A tryptophan on a loop, with a methionine and a leucine on a nearby helix, gives the regulatory protein RecX a hydrophobic patch bordered by charged side chains. This is the target site for an 86-residue minibinder.

Target sequence: MKPQKSLRARAMDILSRQEVSRIGLKRKLAPHAESEEELENVLNEFAERNWQSDLRYAEAYIRSKSRKHGSLRLKQALAQQGIDEKTSRNLLPDRSSEKQAAIAVLRKKFKHPAANLKEKQKQARFLAYRGFDADTVQTALKHAWDENWEDSC

Starting binder: SNIEKSILSLTRGDQSVTIEIERNLDTGTVMLALNMTKAGFPPNALIAKMPPDITDDKIKEIMEKIIESGKLNDLSEIRKIVKKYQ

Modelled complex:
Amino acid sequence: MKPQKSLRARAMDILSRQEVSRIGLKRKLAPHAESEEELENVLNEFAERNWQSDLRYAEAYIRSKSRKHGSLRLKQALAQQGIDEKTSRNLLPDRSSEKQAAIAVLRKKFKHPAANLKEKQKQARFLAYRGFDADTVQTALKHAWDENWEDSC
Amino acid sequence: SNIEKSILSLTRGDQSVTIEIERNLDTGTVMLALNMTKAGFPPNALIAKMPPDITDDKIKEIMEKIIESGKLNDLSEIRKIVKKYQ
Repeated sequence: MKPQKSLRARAMDILSRQEVSRIGLKRKLAPHAESEEELENVLNEFAERNWQSDLRYAEAYIRSKSRKHGSLRLKQALAQQGIDEKTSRNLLPDRSSEKQAAIAVLRKKFKHPAANLKEKQKQARFLAYRGFDADTVQTALKHAWDENWEDSC
Repeated sequence: SNIEKSILSLTRGDQSVTIEIERNLDTGTVMLALNMTKAGFPPNALIAKMPPDITDDKIKEIMEKIIESGKLNDLSEIRKIVKKYQ
């Protein structure tokens, strides 16, 4: 008879393929844990060995998502994973990189600058939904189709 | 528990990679952890679960591929390289 995979073996399988937060790992392992003590022991071991790292998770998340999402959405997502605000802030793209991302996603979604107020509001809502703040939204709406624009700050 | 731990290091020019190996002699599980020395990041990221019969020579071959890739600070790319040997 083949034994069931241990909680530790499940954690190793997950972490060998991807970075996960402590909260994320706990959620994935909880249905398979025989006790809270067993679960906490595995989580603590993997954190102590640096096999699990919230810092590496946060970096990977931002690297994956920052081209399509603004800092407001990135911060909210990391907070939901238990990543402290200082760690998140230190990993966020700088303001210039964030503006370039907003311009890029706007140009990909829309073929032309807004021709009227209704279109401008639609474009602004799209960027706000992606988590870009008001200053970044305004910059992108004003400059996305200006080939000579550079961030002057 | 019956765990054998070892470390392999490989240097080519000014590039170096170090892998910690953990062999569970009871289950046959072999885990590789890459020792990362990037500022502000913890070392020893887990990168692979390997076949139980993998040899140190094969692991060194993987380490050579990692160095050749030039992607020493990109865990996603390193995991892709290692996946070819699983």

Every structure here is a computer prediction, and every outcome is calculated from the modelled interface rather than measured. Each mutant is made from the template, the best design so far. Residues belong to the binder unless assigned to RecX.

## Mutant 1

Glu22 forms salt bridges with RecX Arg8 and Arg49 and rests on its Trp51. Lys38 pairs with RecX Glu59, Ala45 meets its Arg56, and Pro43 skims the surface. Would the E22D, K38H, P43H, A45K mutant outcompete the template?

No, it is predicted to lose badly, with no reliable placement on RecX. Disturbing salt bridges while putting lysine beside arginine may be responsible.

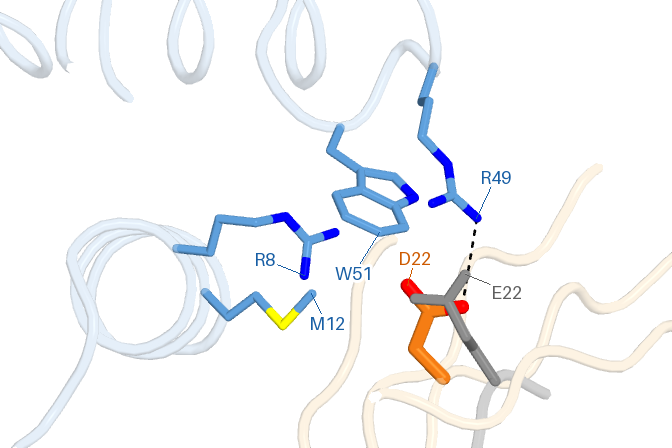
E22D, with the old side chain gray, the new one orange, and RecX Arg8, Met12, Arg49 and Trp51 blue. In every panel, a dashed line is a polar contact in that particular model; the text counts only contacts that most of the models share.

## Mutant 2

On strand 3, Met31 lies against RecX Met12, while Asn35 has no lasting contact. Hypothetically, would M31Y and N35K make binding worse or better?

Better, by prediction, and this becomes the template. Tyr31 keeps the packing and adds a hydrogen bond to RecX Asp13, probably suiting a spot where nonpolar and charged surfaces meet. Lys35 finds no partner, but the backbone at Pro43 and Asn44 now bonds to RecX Asn50 and Trp51.

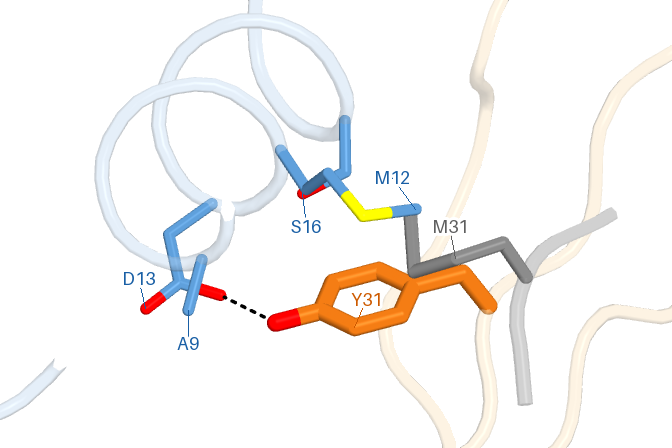
M31Y beside RecX Ala9, Met12, Asp13 and Ser16.

## Mutant 3

Leu75 on helix 2 grazes RecX Glu19 and Arg56; Thr27, Pro42 and Lys84 have no steady hold. Would T27D, P42E, L75N and K84E be worth keeping?

Not especially; predicted binding barely changes, so the template stays. Asn75 hydrogen-bonds to RecX Glu19, but losses elsewhere, including Glu22's bridge to RecX Arg8, may offset that.

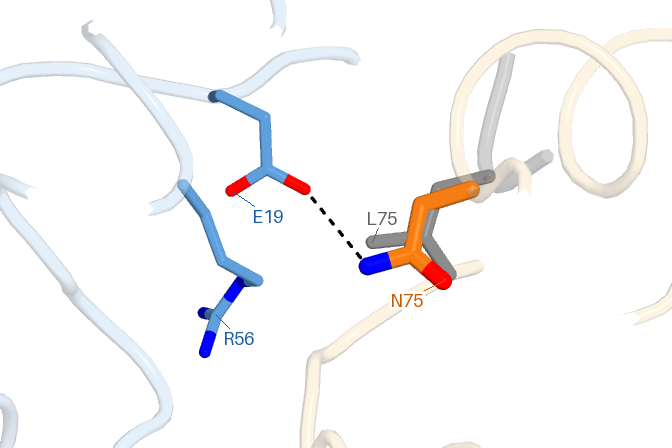
L75N beside RecX Glu19 and Arg56.

## Mutant 4

Tyr31 holds RecX Met12 and Asp13, and Leu46 on strand 4 covers the hydrophobic patch. Asn73 and Ser76 lack contacts. Would Y31M, L46V, N73G and S76A beat the template?

No, they are expected to lose slightly. The bond to RecX Asp13 disappears and Val46 leaves the patch, though Ile47 reaches RecX Met12, perhaps softening the loss.

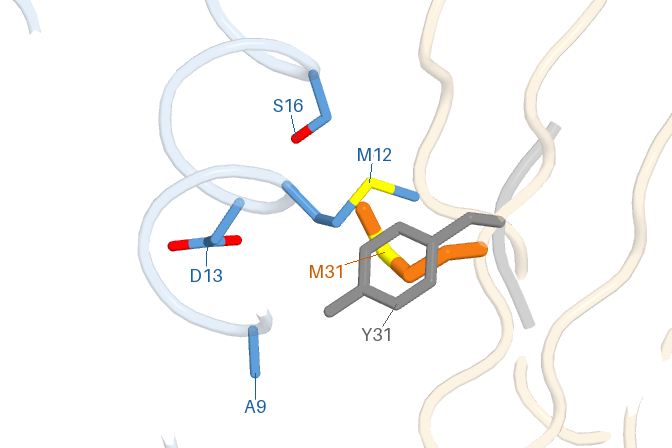
Y31M beside RecX Ala9, Met12, Asp13 and Ser16.

## Mutant 5

Tyr31 and Leu46 start with those same contacts, while the loop residue Ile54, like Ser76, has none. Would Y31M, L46V, I54F and S76A weaken binding or strengthen it?

Weaken it, in the model. Again Met31 cannot replace the hydrogen bond and Val46 disengages. Pro43 also loses its backbone bond to RecX Asn50, which may contribute to the clearer decline.

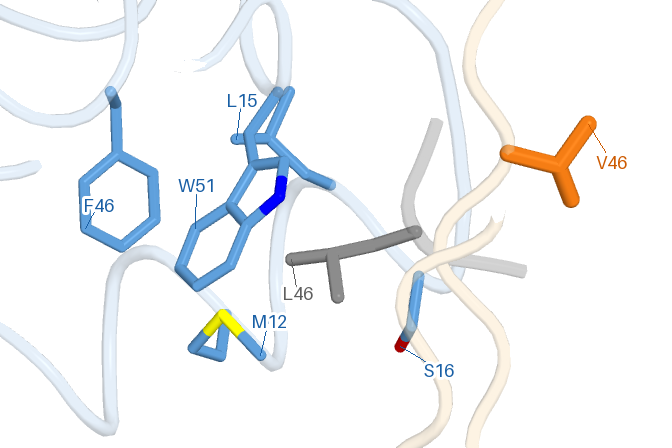
L46V with RecX Met12, Leu15, Ser16, Phe46 and Trp51.

## Mutant 6

Glu20 on strand 2 brushes RecX Trp51, and Lys49 on strand 4 forms a salt bridge with RecX Asp13. Would E20W and K49Q be worth adopting?

No, predicted binding falls sharply. Trp20 packs against RecX Trp51, but RecX Asp13 loses both the salt bridge and its bond from Tyr31. Added aromatic contact apparently cannot repay abandoning that carboxylate.

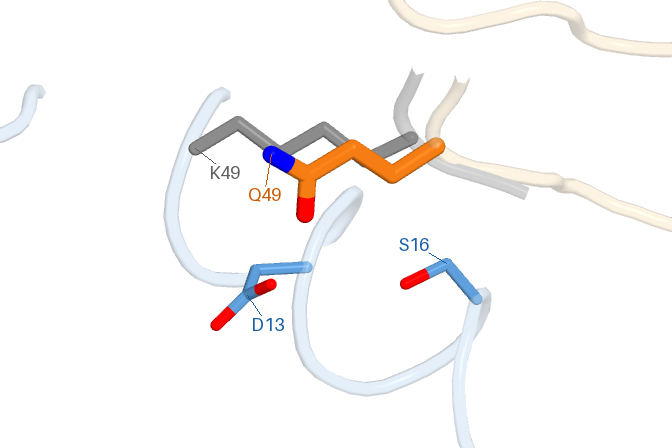
K49Q beside RecX Asp13 and Ser16.

## Mutant 7

Ala33 on strand 3 just reaches RecX Trp51; Leu10 and Val30 make no steady contact. Would the L10V, V30I, A33P mutant outcompete the template?

No, it is predicted to lose heavily, and no dependable complex emerges. Together these strand mutations might disturb the sheet, but the contacts do not explain the result.

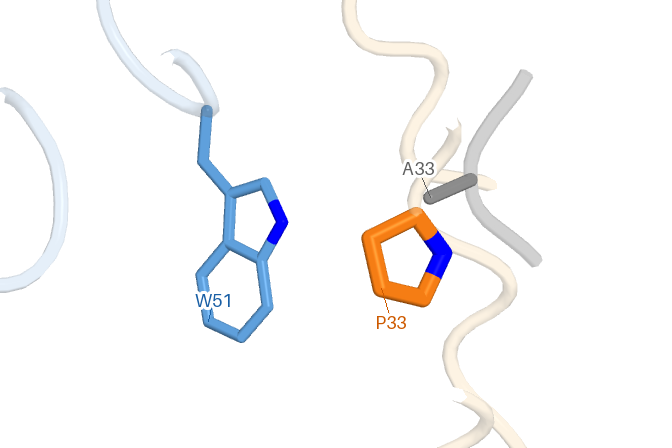
A33P beside RecX Trp51.

## Mutant 8

Ser9 has no partner on RecX, Ala33 only brushes RecX Trp51, and Leu75 grazes RecX Glu19 and Arg56. Would S9T, A33P and L75N make binding worse or better?

Better, as computed, and all three enter the template. Pro33 sits against RecX Trp51, Asn75 hydrogen-bonds to RecX Glu19, and Ile47 settles onto RecX Met12 and Ser16. Proline rings suit aromatic faces, and an amide suits a carboxylate. Yet both mutations appeared earlier without benefit, so context seems to matter.

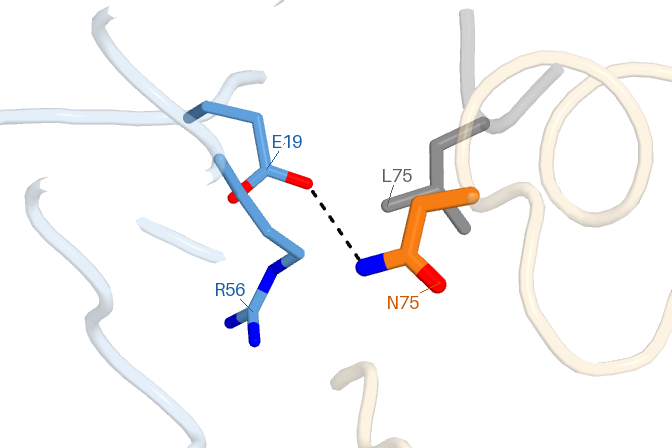
L75N with RecX Glu19 and Arg56.

## Mutant 9

Val30 on strand 3 and Asp57 and Glu68 on helix 1 do not engage RecX. Would V30I, D57E and E68K be worth keeping?

Not especially; modelled binding hardly moves, and the template stands. The replacements also miss RecX, probably why even a charge reversal matters little.

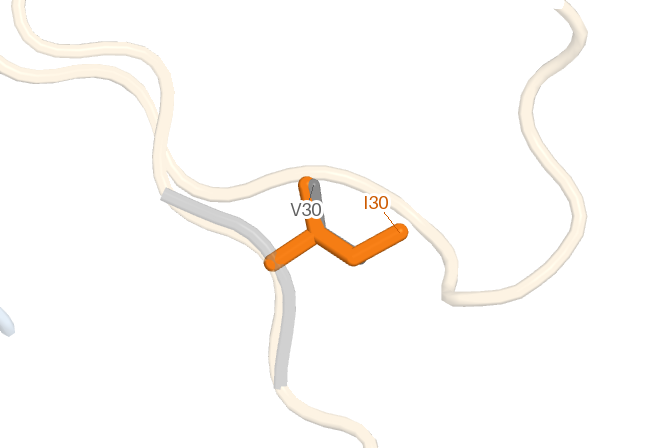
V30I, with no RecX residue close enough to draw.

## Mutant 10

Leu10 on strand 1 and Ile54 in a loop lie outside the interface. Would L10V and I54A beat the template?

Plausibly not; the predictions are evenly matched, and neither mutation is kept. The smaller side chains make no contact, and losing Pro43's bond to RecX Asn50 appears tolerable here.

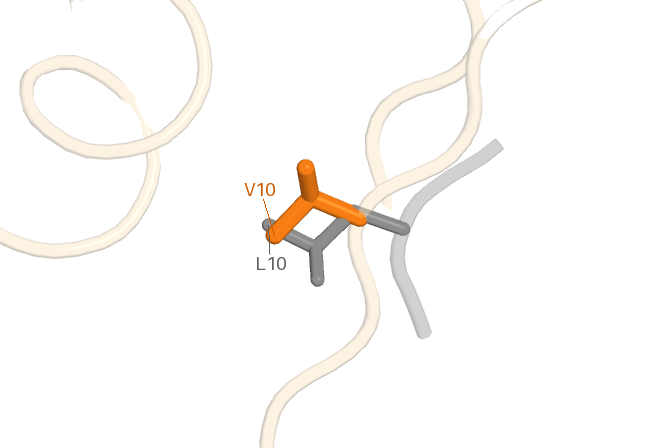
L10V, with no RecX residue near enough to show.

## Mutant 11

Tyr31 now bonds to both RecX Asp13 and the backbone of RecX Ala9. Ile47 nestles among RecX Met12, Leu15, Ser16, Phe46 and Trp51. Would Y31F and I47Y hurt binding or help it?

They are predicted to hurt greatly, leaving no trustworthy bound arrangement. Phenylalanine lacks the bonding hydroxyl, and tyrosine may overfill isoleucine's space; either could be responsible.

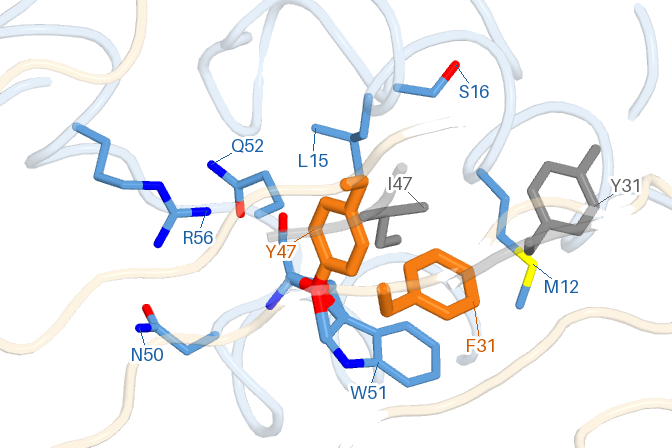
I47Y and Y31F with RecX residues including Met12, Leu15, Ser16 and Trp51.

## Mutant 12

Asn75 hydrogen-bonds to RecX Glu19, while Ile7 on strand 1 has no contact. Would I7T and N75L be worth adopting?

No, computed binding declines. Leucine cannot make that bond, and nearby Arg79 loses its bonds to the backbone of RecX Leu15 and Ser16. Asparagine may help seat helix 2 in this template.

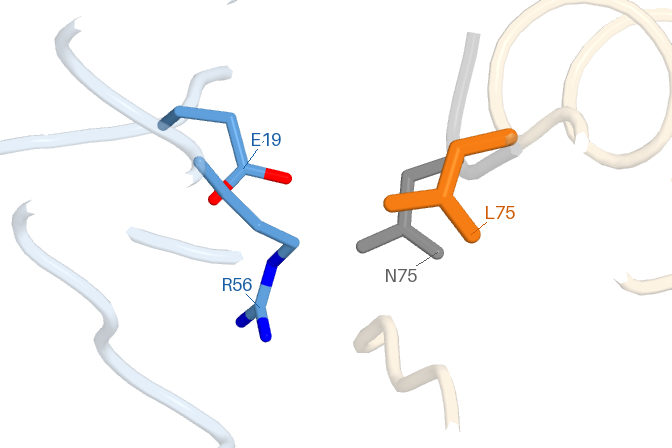
N75L beside RecX Glu19 and Arg56.

## Mutant 13

Glu20 now pairs with RecX Arg49. Tyr31 bonds to RecX Ala9 and Asp13, Pro43 to RecX Asn50, and Asn75 to RecX Glu19. Would the E20S, Y31H, P43G, N75W mutant outcompete the template?

No, it is expected to fall far behind. His31 retains the bond to RecX Asp13 but not to its Ala9, Ser20 and Gly43 lose contact, and Trp75 offers only packing. Arg79 also loses its bridge to RecX Glu19, so accumulated polar losses are a likely cause.

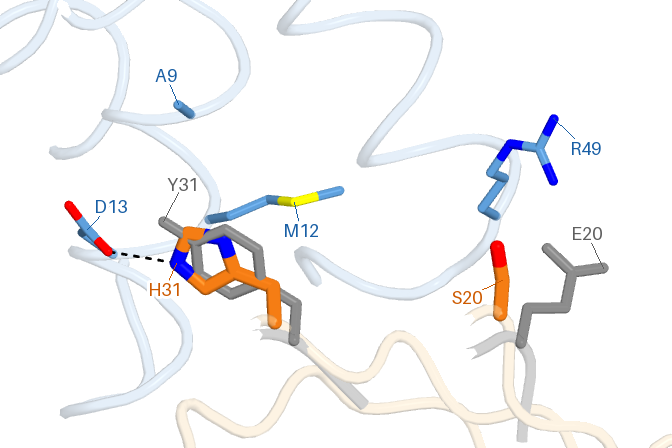
Y31H and E20S with RecX Ala9, Met12, Asp13 and Arg49.

## Mutant 14

Ile7 and Thr11 on strand 1 and Val30 and Met36 on strand 3 have no lasting contact with RecX. Would I7E, T11S, V30I and M36L make binding worse or better?

Slightly better, by prediction, and this becomes the template. The new residues stay off RecX and Arg79 loses a bond to RecX Ser16, so the contacts leave the gain unexplained.

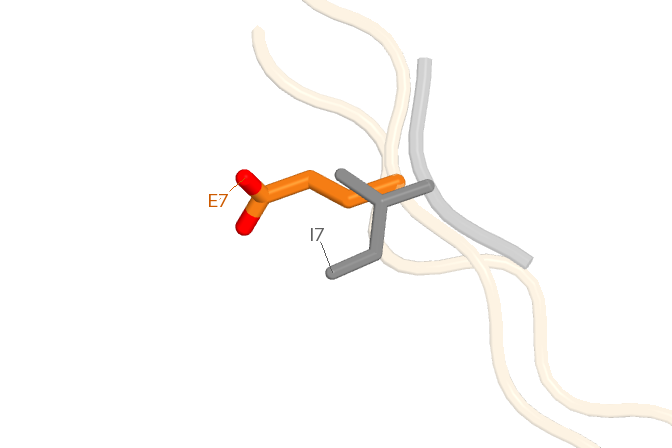
I7E, with no RecX residue close enough to draw.

## Mutant 15

Tyr31 bonds to RecX Ala9 and Asp13, and Asn75 to RecX Glu19. Would the reversions Y31M and N75L be worth keeping?

No, predicted binding drops steeply, and the binder's position becomes uncertain. Two nonpolar replacements probably remove anchors on separate parts of the site.

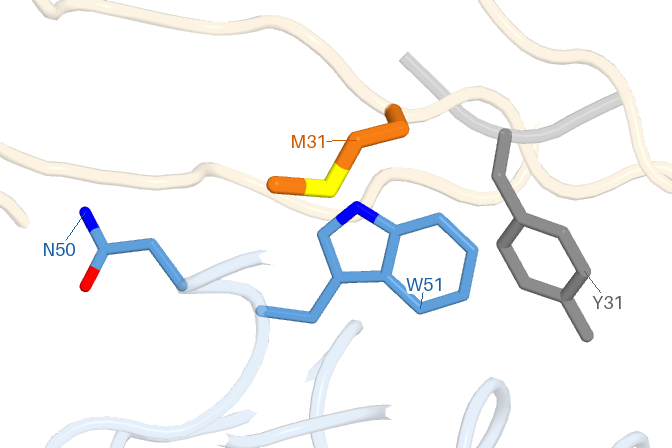
Y31M near RecX Asn50 and Trp51, with the old binder overlaid on the new pose.

## Mutant 16

Ile47 covers the hydrophobic patch, while Tyr31 and Asn75 supply those same hydrogen bonds. Would Y31F, I47F and N75K beat the template?

No, the model has them losing by a wide margin, without a credible docking. Lysine could in principle pair with RecX Glu19, but the missing hydroxyl and a bulky ring at 47 may outweigh that.

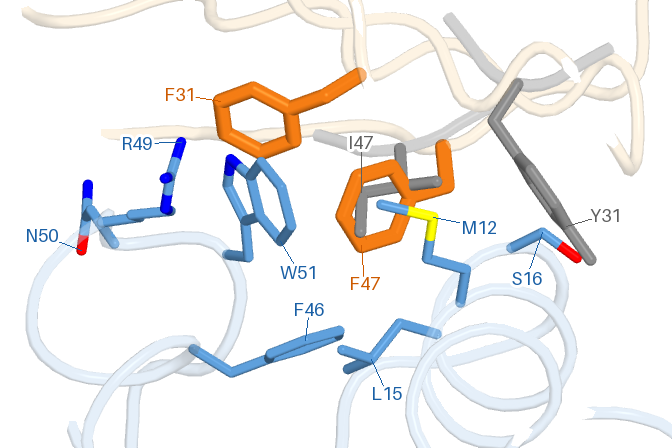
I47F and Y31F with RecX residues including Met12, Leu15, Phe46 and Trp51.

## Mutant 17

Glu22 on strand 2 pairs with RecX Arg8, and Tyr31 holds RecX Ala9, Met12 and Asp13. Would E22Y and Y31M make binding worse or better?

Far worse, as modelled. Tyr22 bonds to RecX Arg49, and both new residues lean on RecX Trp51, which Pro33 leaves. The binder seems to shift once its polar anchors are gone.

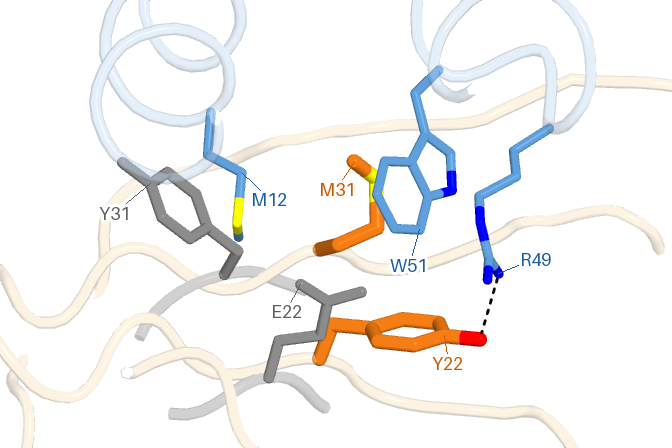
Y31M and E22Y with RecX Met12, Arg49 and Trp51, the old binder superimposed on the new pose.

## Mutant 18

Ala45 touches RecX Asn50, and Lys49 pairs with RecX Asp13. Arg79 engages RecX Glu19, Gln18 and the Leu15 backbone. Would A45Y, K49N and R79K be worth adopting?

No, expected binding declines severely, with no reliable complex. Asparagine lacks the charge, lysine offers fewer bonding directions than arginine, and tyrosine may crowd the RecX loop; their shares cannot be separated.

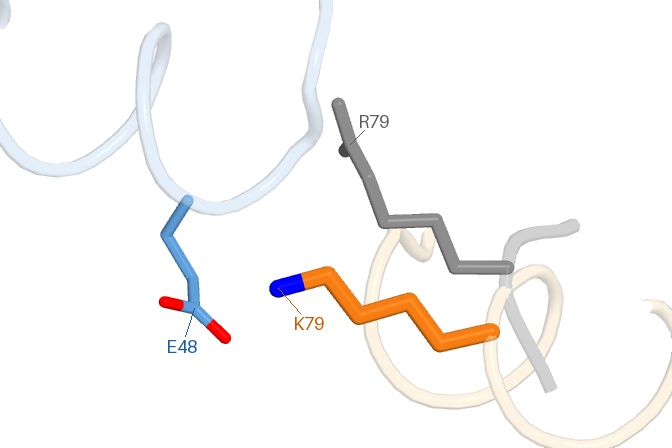
R79K near RecX Glu48, with the old binder overlaid on the new pose.

## Mutant 19

Glu20, Glu22 and Arg79 pair with RecX Arg49, Arg8 and Glu19 respectively, while Asn44 skims the surface. Would the E20Y, E22I, N44A, R79L mutant outcompete the template?

No, it is predicted to lose badly, with no convincing placement. Removing three salt bridges probably leaves the site's charged border unmatched.

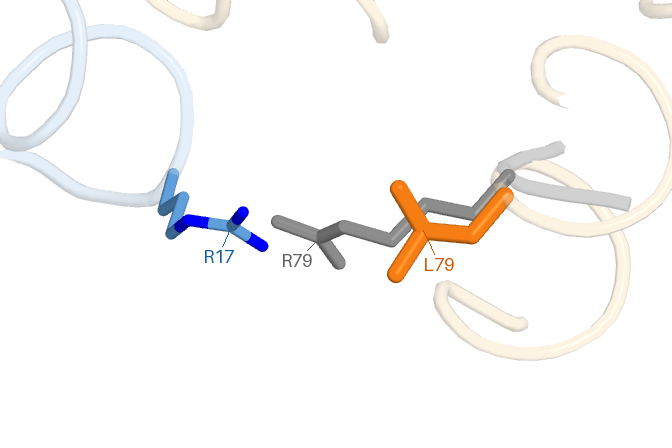
R79L near RecX Arg17, with the old binder superimposed on the new pose.

## What RecX asks of a binder

The best design is mutant 14, predicted to bind far better than the start, with a confidently modelled interface. It carries M31Y and N35K, then S9T, A33P and L75N, then I7E, T11S, V30I and M36L.

Final binder: SNIEKSELTLSRGDQSVTIEIERNLDTGTIYLPLKLTKAGFPPNALIAKMPPDITDDKIKEIMEKIIESGKLNDNSEIRKIVKKYQ

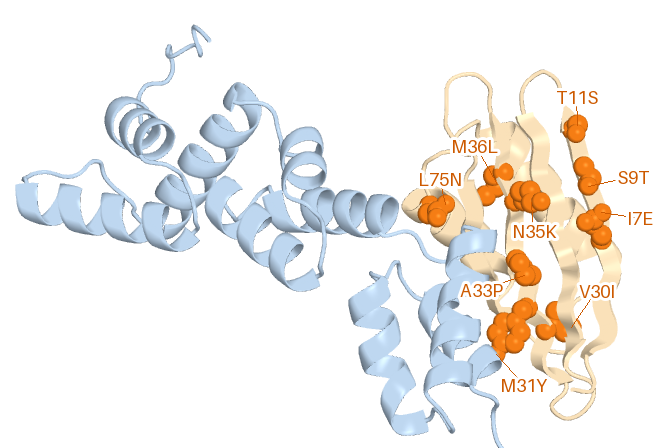
The final complex, with RecX pale blue, the binder pale orange, and side chains that differ from the start as orange spheres.

The predictions favor compact nonpolar side chains at the center: Ile47 against RecX Met12, Leu15 and Trp51, and, in this setting, Pro33 on that tryptophan. Beside them they favor Tyr31, whose ring packs against RecX Met12 and whose hydroxyl joins Lys49 in holding RecX Asp13. Around the border they favor complementary polar groups: Glu20 and Glu22 facing RecX Arg49 and Arg8, and Asn75 and Arg79 facing RecX Glu19.

Because the mutations come in groups, individual roles remain inferences. Still, the predictions argue against aromatic bulk at 47 combined with losing the hydroxyl at 31, and against trading the border's salt bridges and hydrogen bonds for more hydrophobic surface.